Target, a DUF7344 domain-containing protein from Haladaptatus: MSSDSTDLPRTGTNSIGSDDLDTLMELLADHRRRYALYYLRKQESEVEIDELASRIAEWDSDDRERILTELRHKHLPKMEEVGIIERDGDEVRREDTNDPIDRYLDIAGEVEKLP

Starting minibinder, 85 residues: SMLFRILKRLAKKYGVPKEIALLVGVAIATYMSKEGIDEHKHFTEKRLSRILDKVIRKVKKLPKDASDKEIAKTALDVFKKEKAN

Co-folded model of the target and the binder:
Amino acid sequence: MSSDSTDLPRTGTNSIGSDDLDTLMELLADHRRRYALYYLRKQESEVEIDELASRIAEWDSDDRERILTELRHKHLPKMEEVGIIERDGDEVRREDTNDPIDRYLDIAGEVEKLP
Amino acid sequence: SMLFRILKRLAKKYGVPKEIALLVGVAIATYMSKEGIDEHKHFTEKRLSRILDKVIRKVKKLPKDASDKEIAKTALDVFKKEKAN
């Protein structure tokens, strides 16, 4: 029987299931999307899109304005469509659940740290 | 992505769960990105397929309770060894 939040809205909170593995593969292939997800996972509250762009620019040693444009038009829409983030104006946050993507982000993060 | 397309095919060929293939693919994709390796510049599809065939076969031989870290490490060790050949 459905429990408290088991009347889950089909919108905005849908985690990635096994039949969305092709979508996960595409999502995680891009290093800027991976870094965005690493950063957002560490945060306990919403993050300004400007702050996220600044952090990625530092990591990539790249132009902040270019990254901001990519985030607004390419990365955040894709991440929102998949349901891994929620967006509220100029703020974003990671869904706070046991999301299947975290298994793969854990491994990606380990690989990033290798010498 | 050539990497993930090949891994999906090989996982089906060898009966490896799609979740494990994704784990392997994420490990290798992250490694390639970190090292500045471009799949299209550094590989033909045939060469990458041959390398990934060995990766998947080795991963399949792991104990079924192998951890994600152990799977990723095995995949990367084989990938790096075969890339060097």

The site brought together two stretches of the target. One supplied the hydrophobic Leu21, Met25 and Leu28, along with the charged Asp22 and Arg34. The other supplied Tyr104, Ile107, Ala108 and Val111, bordered by Arg103, Glu110, Glu112 and the loop residue Leu114. The starting binder laid helix 2 across both, with helix 1 reaching the first stretch and helix 4 the second.

Nothing was measured in the lab: all structures and outcomes here were computed predictions.

## Design 1: E35Q

The E35Q variant's predicted affinity for the target was about the same as that of the starting sequence. Binder Glu35, on helix 2, had no consistent partner, and the neutral glutamine only grazed target Pro115. Elsewhere, binder Lys18 gained a salt bridge to target Asp22, while binder Thr30 and Ser33 lost their contacts with target Arg34. These and other shifts brought no net benefit, and the starting binder remained the parent sequence, the best so far and the base for further edits.

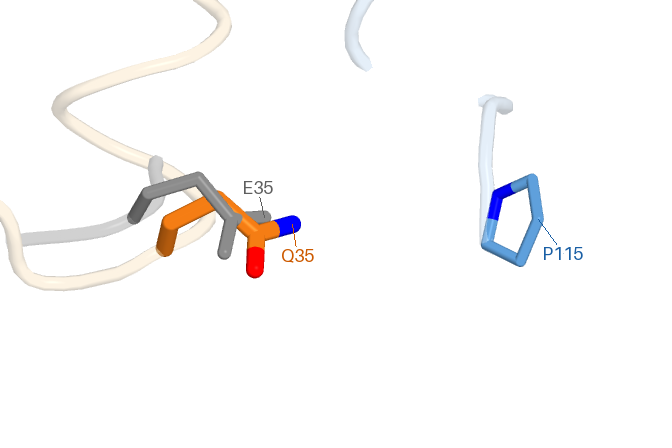
E35Q near target Pro115, with the old side chain in gray, the new one in orange and the target in blue. Dashes in these pictures mark polar contacts in a single prediction; only those that persist from model to model count as bonds in the text.

## Design 2: K18R/Y31W/K34Q

With K18R/Y31W/K34Q in place, the target was predicted to be engaged less well than by the parent sequence. Binder Lys34 had rested against target Glu112 and Leu114 and hydrogen-bonded to the Leu114 backbone, whereas glutamine kept only the Glu112 contact. At binder position 18, arginine exchanged packing against target Leu21 for a hydrogen bond to the backbone of target Ile16. Binder Trp31, like the tyrosine before it, merely brushed target Val111.

Losing the hold on Leu114 was a plausible cause, since glutamine is shorter than lysine and uncharged, but the three edits were not separated. None was kept.

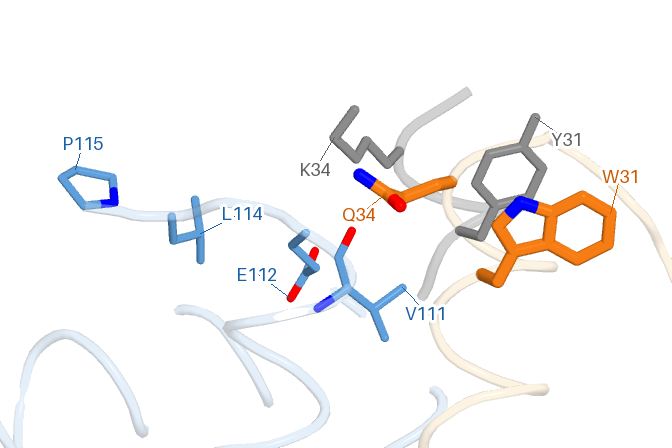
K34Q and Y31W with target Val111, Glu112, Leu114 and Pro115.

## Design 3: V26W/K34R/K69Y

The binder was modified through V26W/K34R/K69Y, and its predicted affinity fell sharply. The variant could not be placed reliably on the target, so only the old contacts offered clues. Binder Val26 had sat among target Leu28, Tyr104 and Ala108, in the middle of the interface. Toward the edge, binder Lys34 had met target Glu112 and Leu114, and binder Lys69 had met target Glu110. Tryptophan may have been too large for the valine's space, although either lysine edit could have contributed. The edits were dropped.

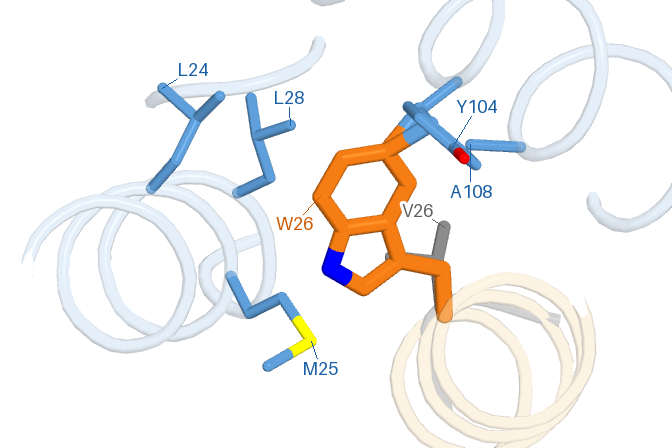
V26W with target Leu24, Met25, Leu28, Tyr104 and Ala108.

## Design 4: E35R

According to the prediction, E35R likely had little effect on binding. Unlike the original glutamate, binder Arg35 reached the backbone of target Pro115 and formed a hydrogen bond. Its neighbor Lys34 also gained one to the backbone of target Glu112, while binder Lys8 lost its packing against target Asp22. Negative, neutral and positive side chains had now fared alike at position 35, suggesting that polar contacts at this edge offered little over contact with water. The parent sequence stood.

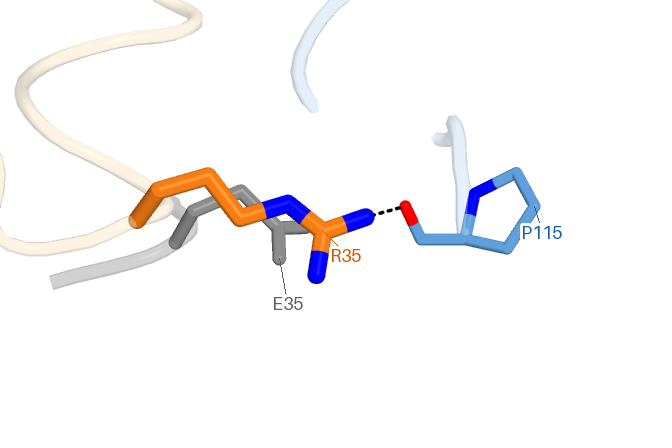
E35R beside target Pro115.

## Design 5: E19F

With E19F, the modelled binder appeared to hold the target less tightly. Binder Glu19, early in helix 2, had made a backbone hydrogen bond to target Tyr104. Phenylalanine lay against target Arg103 and Tyr104, but that bond disappeared. So did the packing of binder Asp68 against target Arg103 and of binder Val26 against target Leu28. A side-chain edit leaves the backbone atoms available, so the ring may have nudged the partners out of a favorable alignment. It was not carried forward.

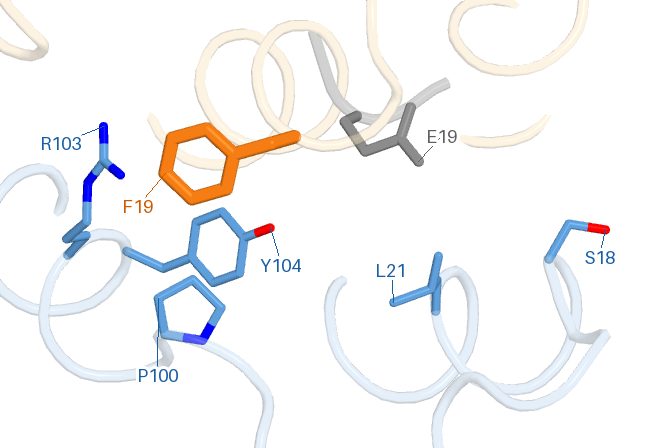
E19F with target Ser18, Leu21, Pro100, Arg103 and Tyr104.

## Design 6: L22A

The L22A variant was predicted to associate with the target more readily than the parent sequence. Binder Leu22, on helix 2, had contacted target Leu24, Met25 and Tyr104. The much smaller alanine still reached Met25 and Tyr104, and met Leu21 in place of Leu24. Binder Leu23 gained a contact with target Arg103, while binder Val26 lost its contact with target Leu28.

Leucine may have been bulkier than this spot comfortably allowed, with a methyl group letting the helix settle better. Alanine also favors helical structure. L22A became part of the parent sequence.

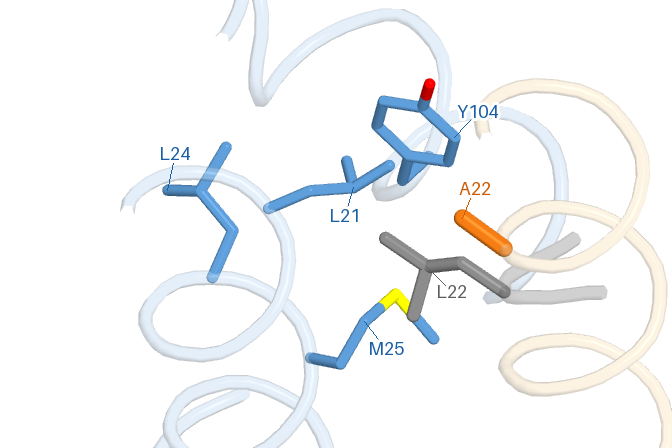
L22A among target Leu21, Leu24, Met25 and Tyr104.

## Design 7: E39M

The E39M variant's computed affinity was essentially maintained. Binder position 39 lay in a loop, where neither glutamate nor methionine made lasting contact with the target. A hydrophobic side chain generally helps binding when it has a surface to bury against, and this one apparently had none on the target. The edit was set aside.

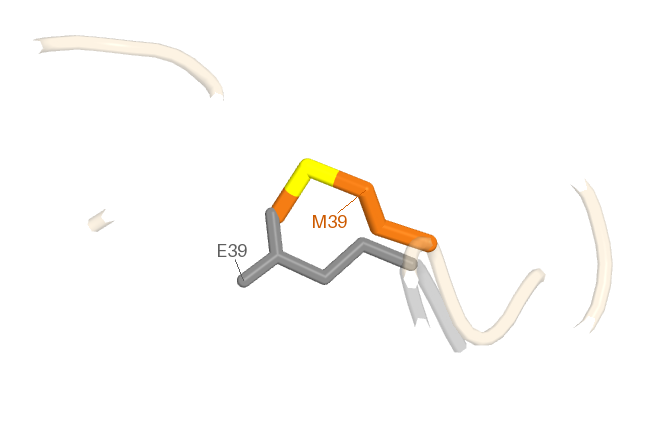
E39M, with no target residue close enough to be drawn.

## Design 8: A29M/T30V/S33Q

With A29M/T30V/S33Q in place, the target was predicted to be engaged better than by the parent sequence. All three edits lay on helix 2. Binder Ala29 had lacked a stable contact, whereas methionine reached Leu28 and the target's own Ala29. Binder Val30 kept threonine's partners, target Arg34, Ala108, Val111 and Glu112, while replacing a hydroxyl with a methyl group. Binder Gln33 preserved serine's hydrogen bond to target Arg34 and added one to the backbone of target Ala29. Nearby, binder Lys34 gained packing against target Val111 and a hydrogen bond to the Glu112 backbone.

Longer reach at positions 29 and 33 and a better hydrophobic match at 30 could each have helped, so the credit belonged to the set. All three joined L22A in the parent sequence.

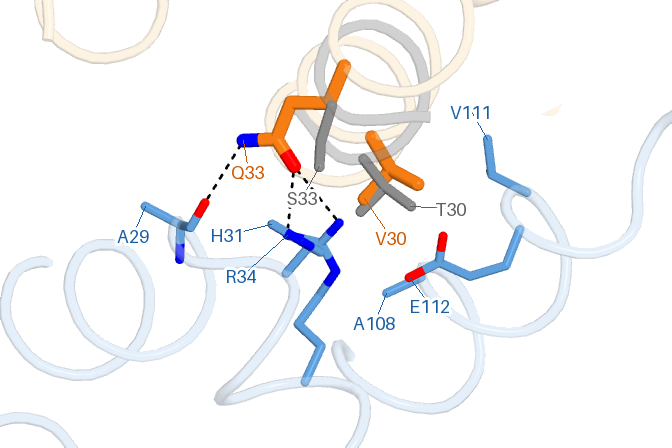
T30V and S33Q with target Ala29, His31, Arg34, Ala108, Val111 and Glu112.

## Design 9: I20V/V26N/A72G

When the binder was changed by I20V/V26N/A72G, its expected affinity fell. In the parent sequence, Val26 touched target Met25, Tyr104 and Ala108, but asparagine retained only Tyr104. On helix 4, Gly72 lost the contact that alanine had made with target Ile107, and binder Leu23 also parted from Ile107. Shortening binder Ile20 removed only a glancing contact with target Arg103.

A polar amide in hydrophobic surroundings and a flexible glycine in a helix were both plausible costs, though their shares could not be told apart. The edits were discarded.

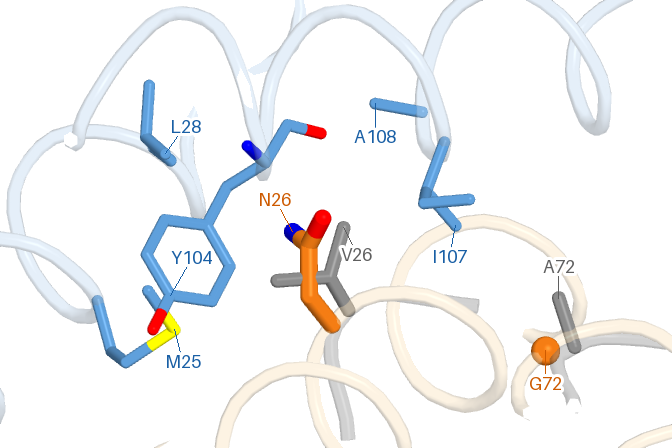
V26N and A72G with target Met25, Leu28, Tyr104, Ile107 and Ala108.

## Design 10: M29L

As modelled, M29L likely left binding about where it was. Binder Leu29 still touched target Ala29 but, with its shorter, branched side chain, no longer reached target Leu28. This suggested that methionine's contact with Leu28 was not essential to the gain in design 8. The parent sequence kept Met29.

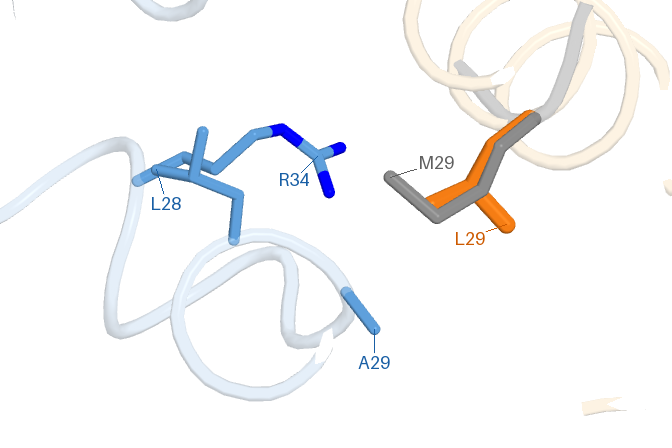
M29L near target Leu28, Ala29 and Arg34.

## Design 11: L76F

With L76F, the binder appeared in the prediction to bind about as tightly as before. Binder Leu76, on helix 4, had leaned against target Val111, and phenylalanine met target Leu114 instead. Exchanging one hydrophobic partner for another seemed an even trade at a position with room for a ring. Leu76 was retained.

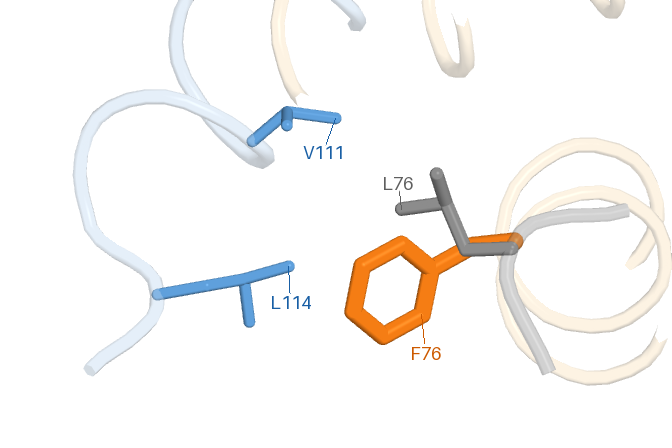
L76F with target Val111 and Leu114.

## Design 12: L23A

The L23A variant was expected to associate with the target about as readily as the parent sequence. Binder Leu23 had lain against target Arg103, Tyr104 and Ile107, while alanine only skimmed the last two. Target Ile107 also lost its contact with binder Ala72 but gained one with binder Val26, which may have compensated in part. Leucine thus seemed more dispensable than its contacts implied, though trimming it did not repeat the benefit seen at position 22. The edit was not adopted.

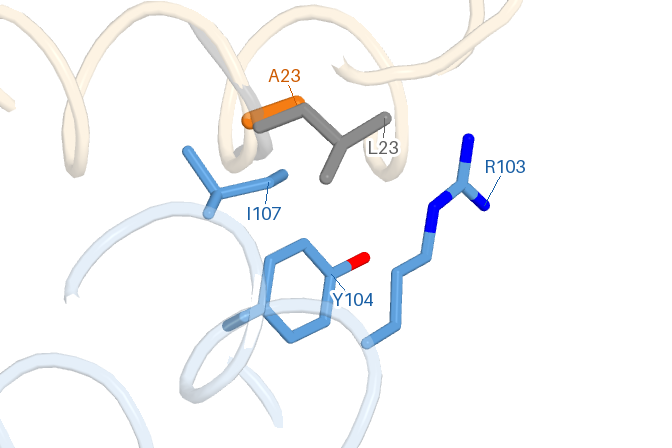
L23A with target Arg103, Tyr104 and Ile107.

## Design 13: K83A

The K83A variant's predicted affinity stayed about level. Binder position 83 lay near the end of helix 4, and neither lysine nor alanine had a regular partner on the target. The positive charge there appeared to matter little to the interface, and the parent sequence was unchanged.

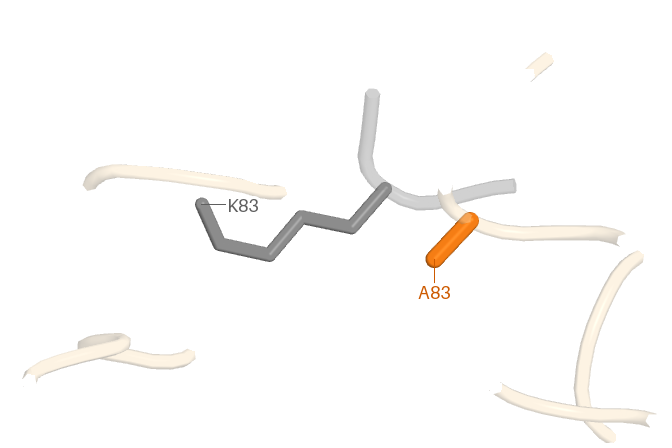
K83A, with no target residue near enough to show.

## Design 14: V26F

With V26F in place, the target was predicted to be engaged less well than by the parent sequence. Binder Phe26 kept valine's contacts with target Met25, Tyr104 and Ala108 and added Leu28. However, binder Ala22 lost target Met25. Binder Lys34 lost its packing against target Val111, and its hydrogen bond to the Glu112 backbone gave way to one with the Val111 backbone.

Changes on both sides of the edit suggested that the ring disturbed the seating of helix 2. That reading also fitted the tryptophan in design 3, and here the cost could be traced to position 26 alone. Val26 stayed.

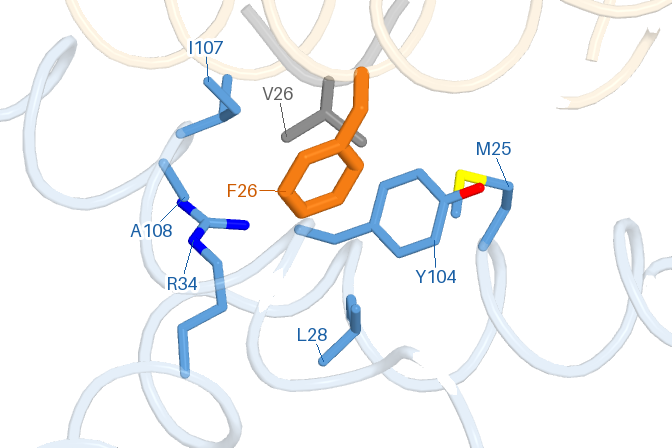
V26F among target Met25, Leu28, Arg34, Tyr104, Ile107 and Ala108.

## Design 15: F4T/L23V/V30W

The binder was altered through F4T/L23V/V30W, and its computed affinity dropped steeply. No dependable bound arrangement emerged. In the parent sequence, Val30 was surrounded by target Arg34, Ala108, Val111 and Glu112, a space that tryptophan may have overfilled. F4T also removed the helix 1 ring that had rested on target Met25. L23V seemed a less likely cause, given that alanine was tolerated there, but no edit was tested alone. All three were rejected.

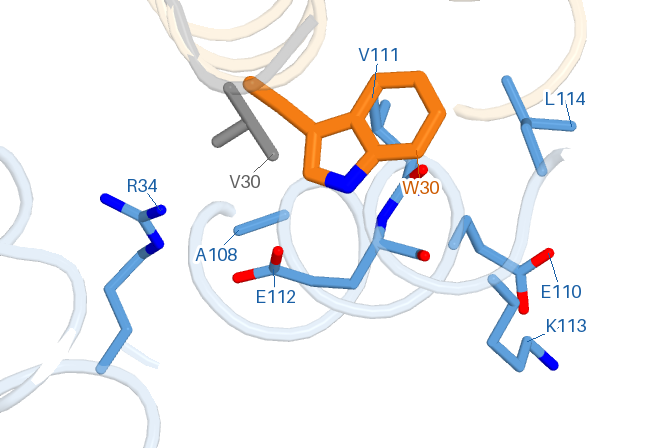
V30W, with the variant laid onto the parent sequence's pose, near target Arg34, Ala108, Val111 and Glu112.

## Design 16: K18N

Going by the prediction, K18N likely made little difference to binding. Binder Lys18 had lain along target Gly17 and Leu21, whereas the shorter asparagine scarcely reached Leu21. Neither the length nor the charge of lysine seemed necessary at this end of helix 2. With no gain from the edit, Lys18 was kept.

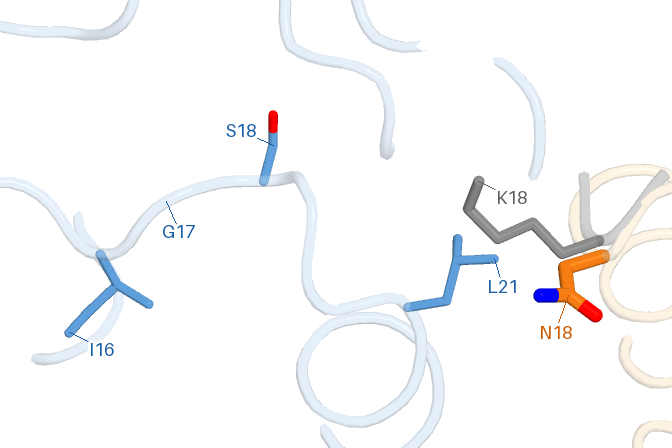
K18N with target Ile16, Gly17, Ser18 and Leu21.

## The final design and what the predictions favored

The best design overall was design 8, carrying L22A/A29M/T30V/S33Q. It was predicted to bind far better than the starting binder, with a confidently modelled interface.

Final sequence: SMLFRILKRLAKKYGVPKEIAALVGVAIMVYMQKEGIDEHKHFTEKRLSRILDKVIRKVKKLPKDASDKEIAKTALDVFKKEKAN

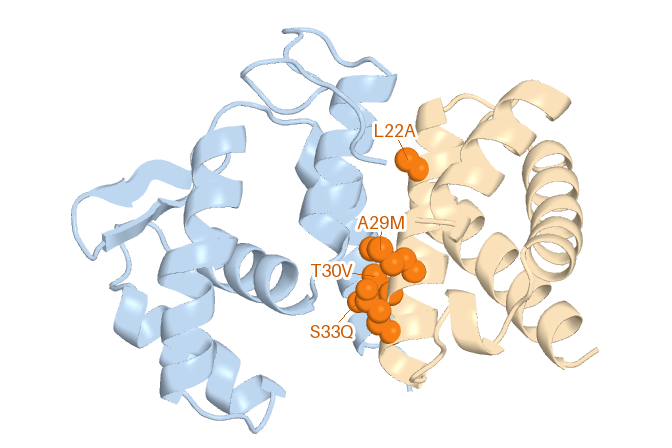
The whole final complex, with the target in pale blue, the binder in pale orange and the L22A/A29M/T30V/S33Q side chains as orange spheres.

The predictions favored compact hydrophobic side chains along the center of binder helix 2: Ala22 against target Leu21, Met25 and Tyr104, Val26 against Met25, Tyr104 and Ala108, and Val30 against Ala108 and Val111. Longer side chains suited the flanks, with methionine or leucine at binder position 29, Gln33 bonding to target Ala29 and Arg34, and Lys34 bonding to the backbone of target Glu112 and Leu114. The support for these flanking residues and for Val30 came mainly from combined edits.

The favored interface also retained binder Phe4 on target Met25, binder Ala72 on target Ile107, and the backbone hydrogen bond between binder Glu19 and target Tyr104. Binder Lys8, Asp68 and Lys69 formed salt bridges to target Asp22, Arg103 and Glu110, respectively, though their individual worth was untested. The single edits tried at binder positions 18, 23, 35, 39, 76 and 83 changed little.

The predictions most clearly disfavored phenylalanine at binder positions 19 and 26. Combined edits also cautioned against tryptophan at 26 or 30, asparagine at 26, glycine at 72, and replacing Phe4 or Lys34. At the center of this site, they favored a close fit over added bulk.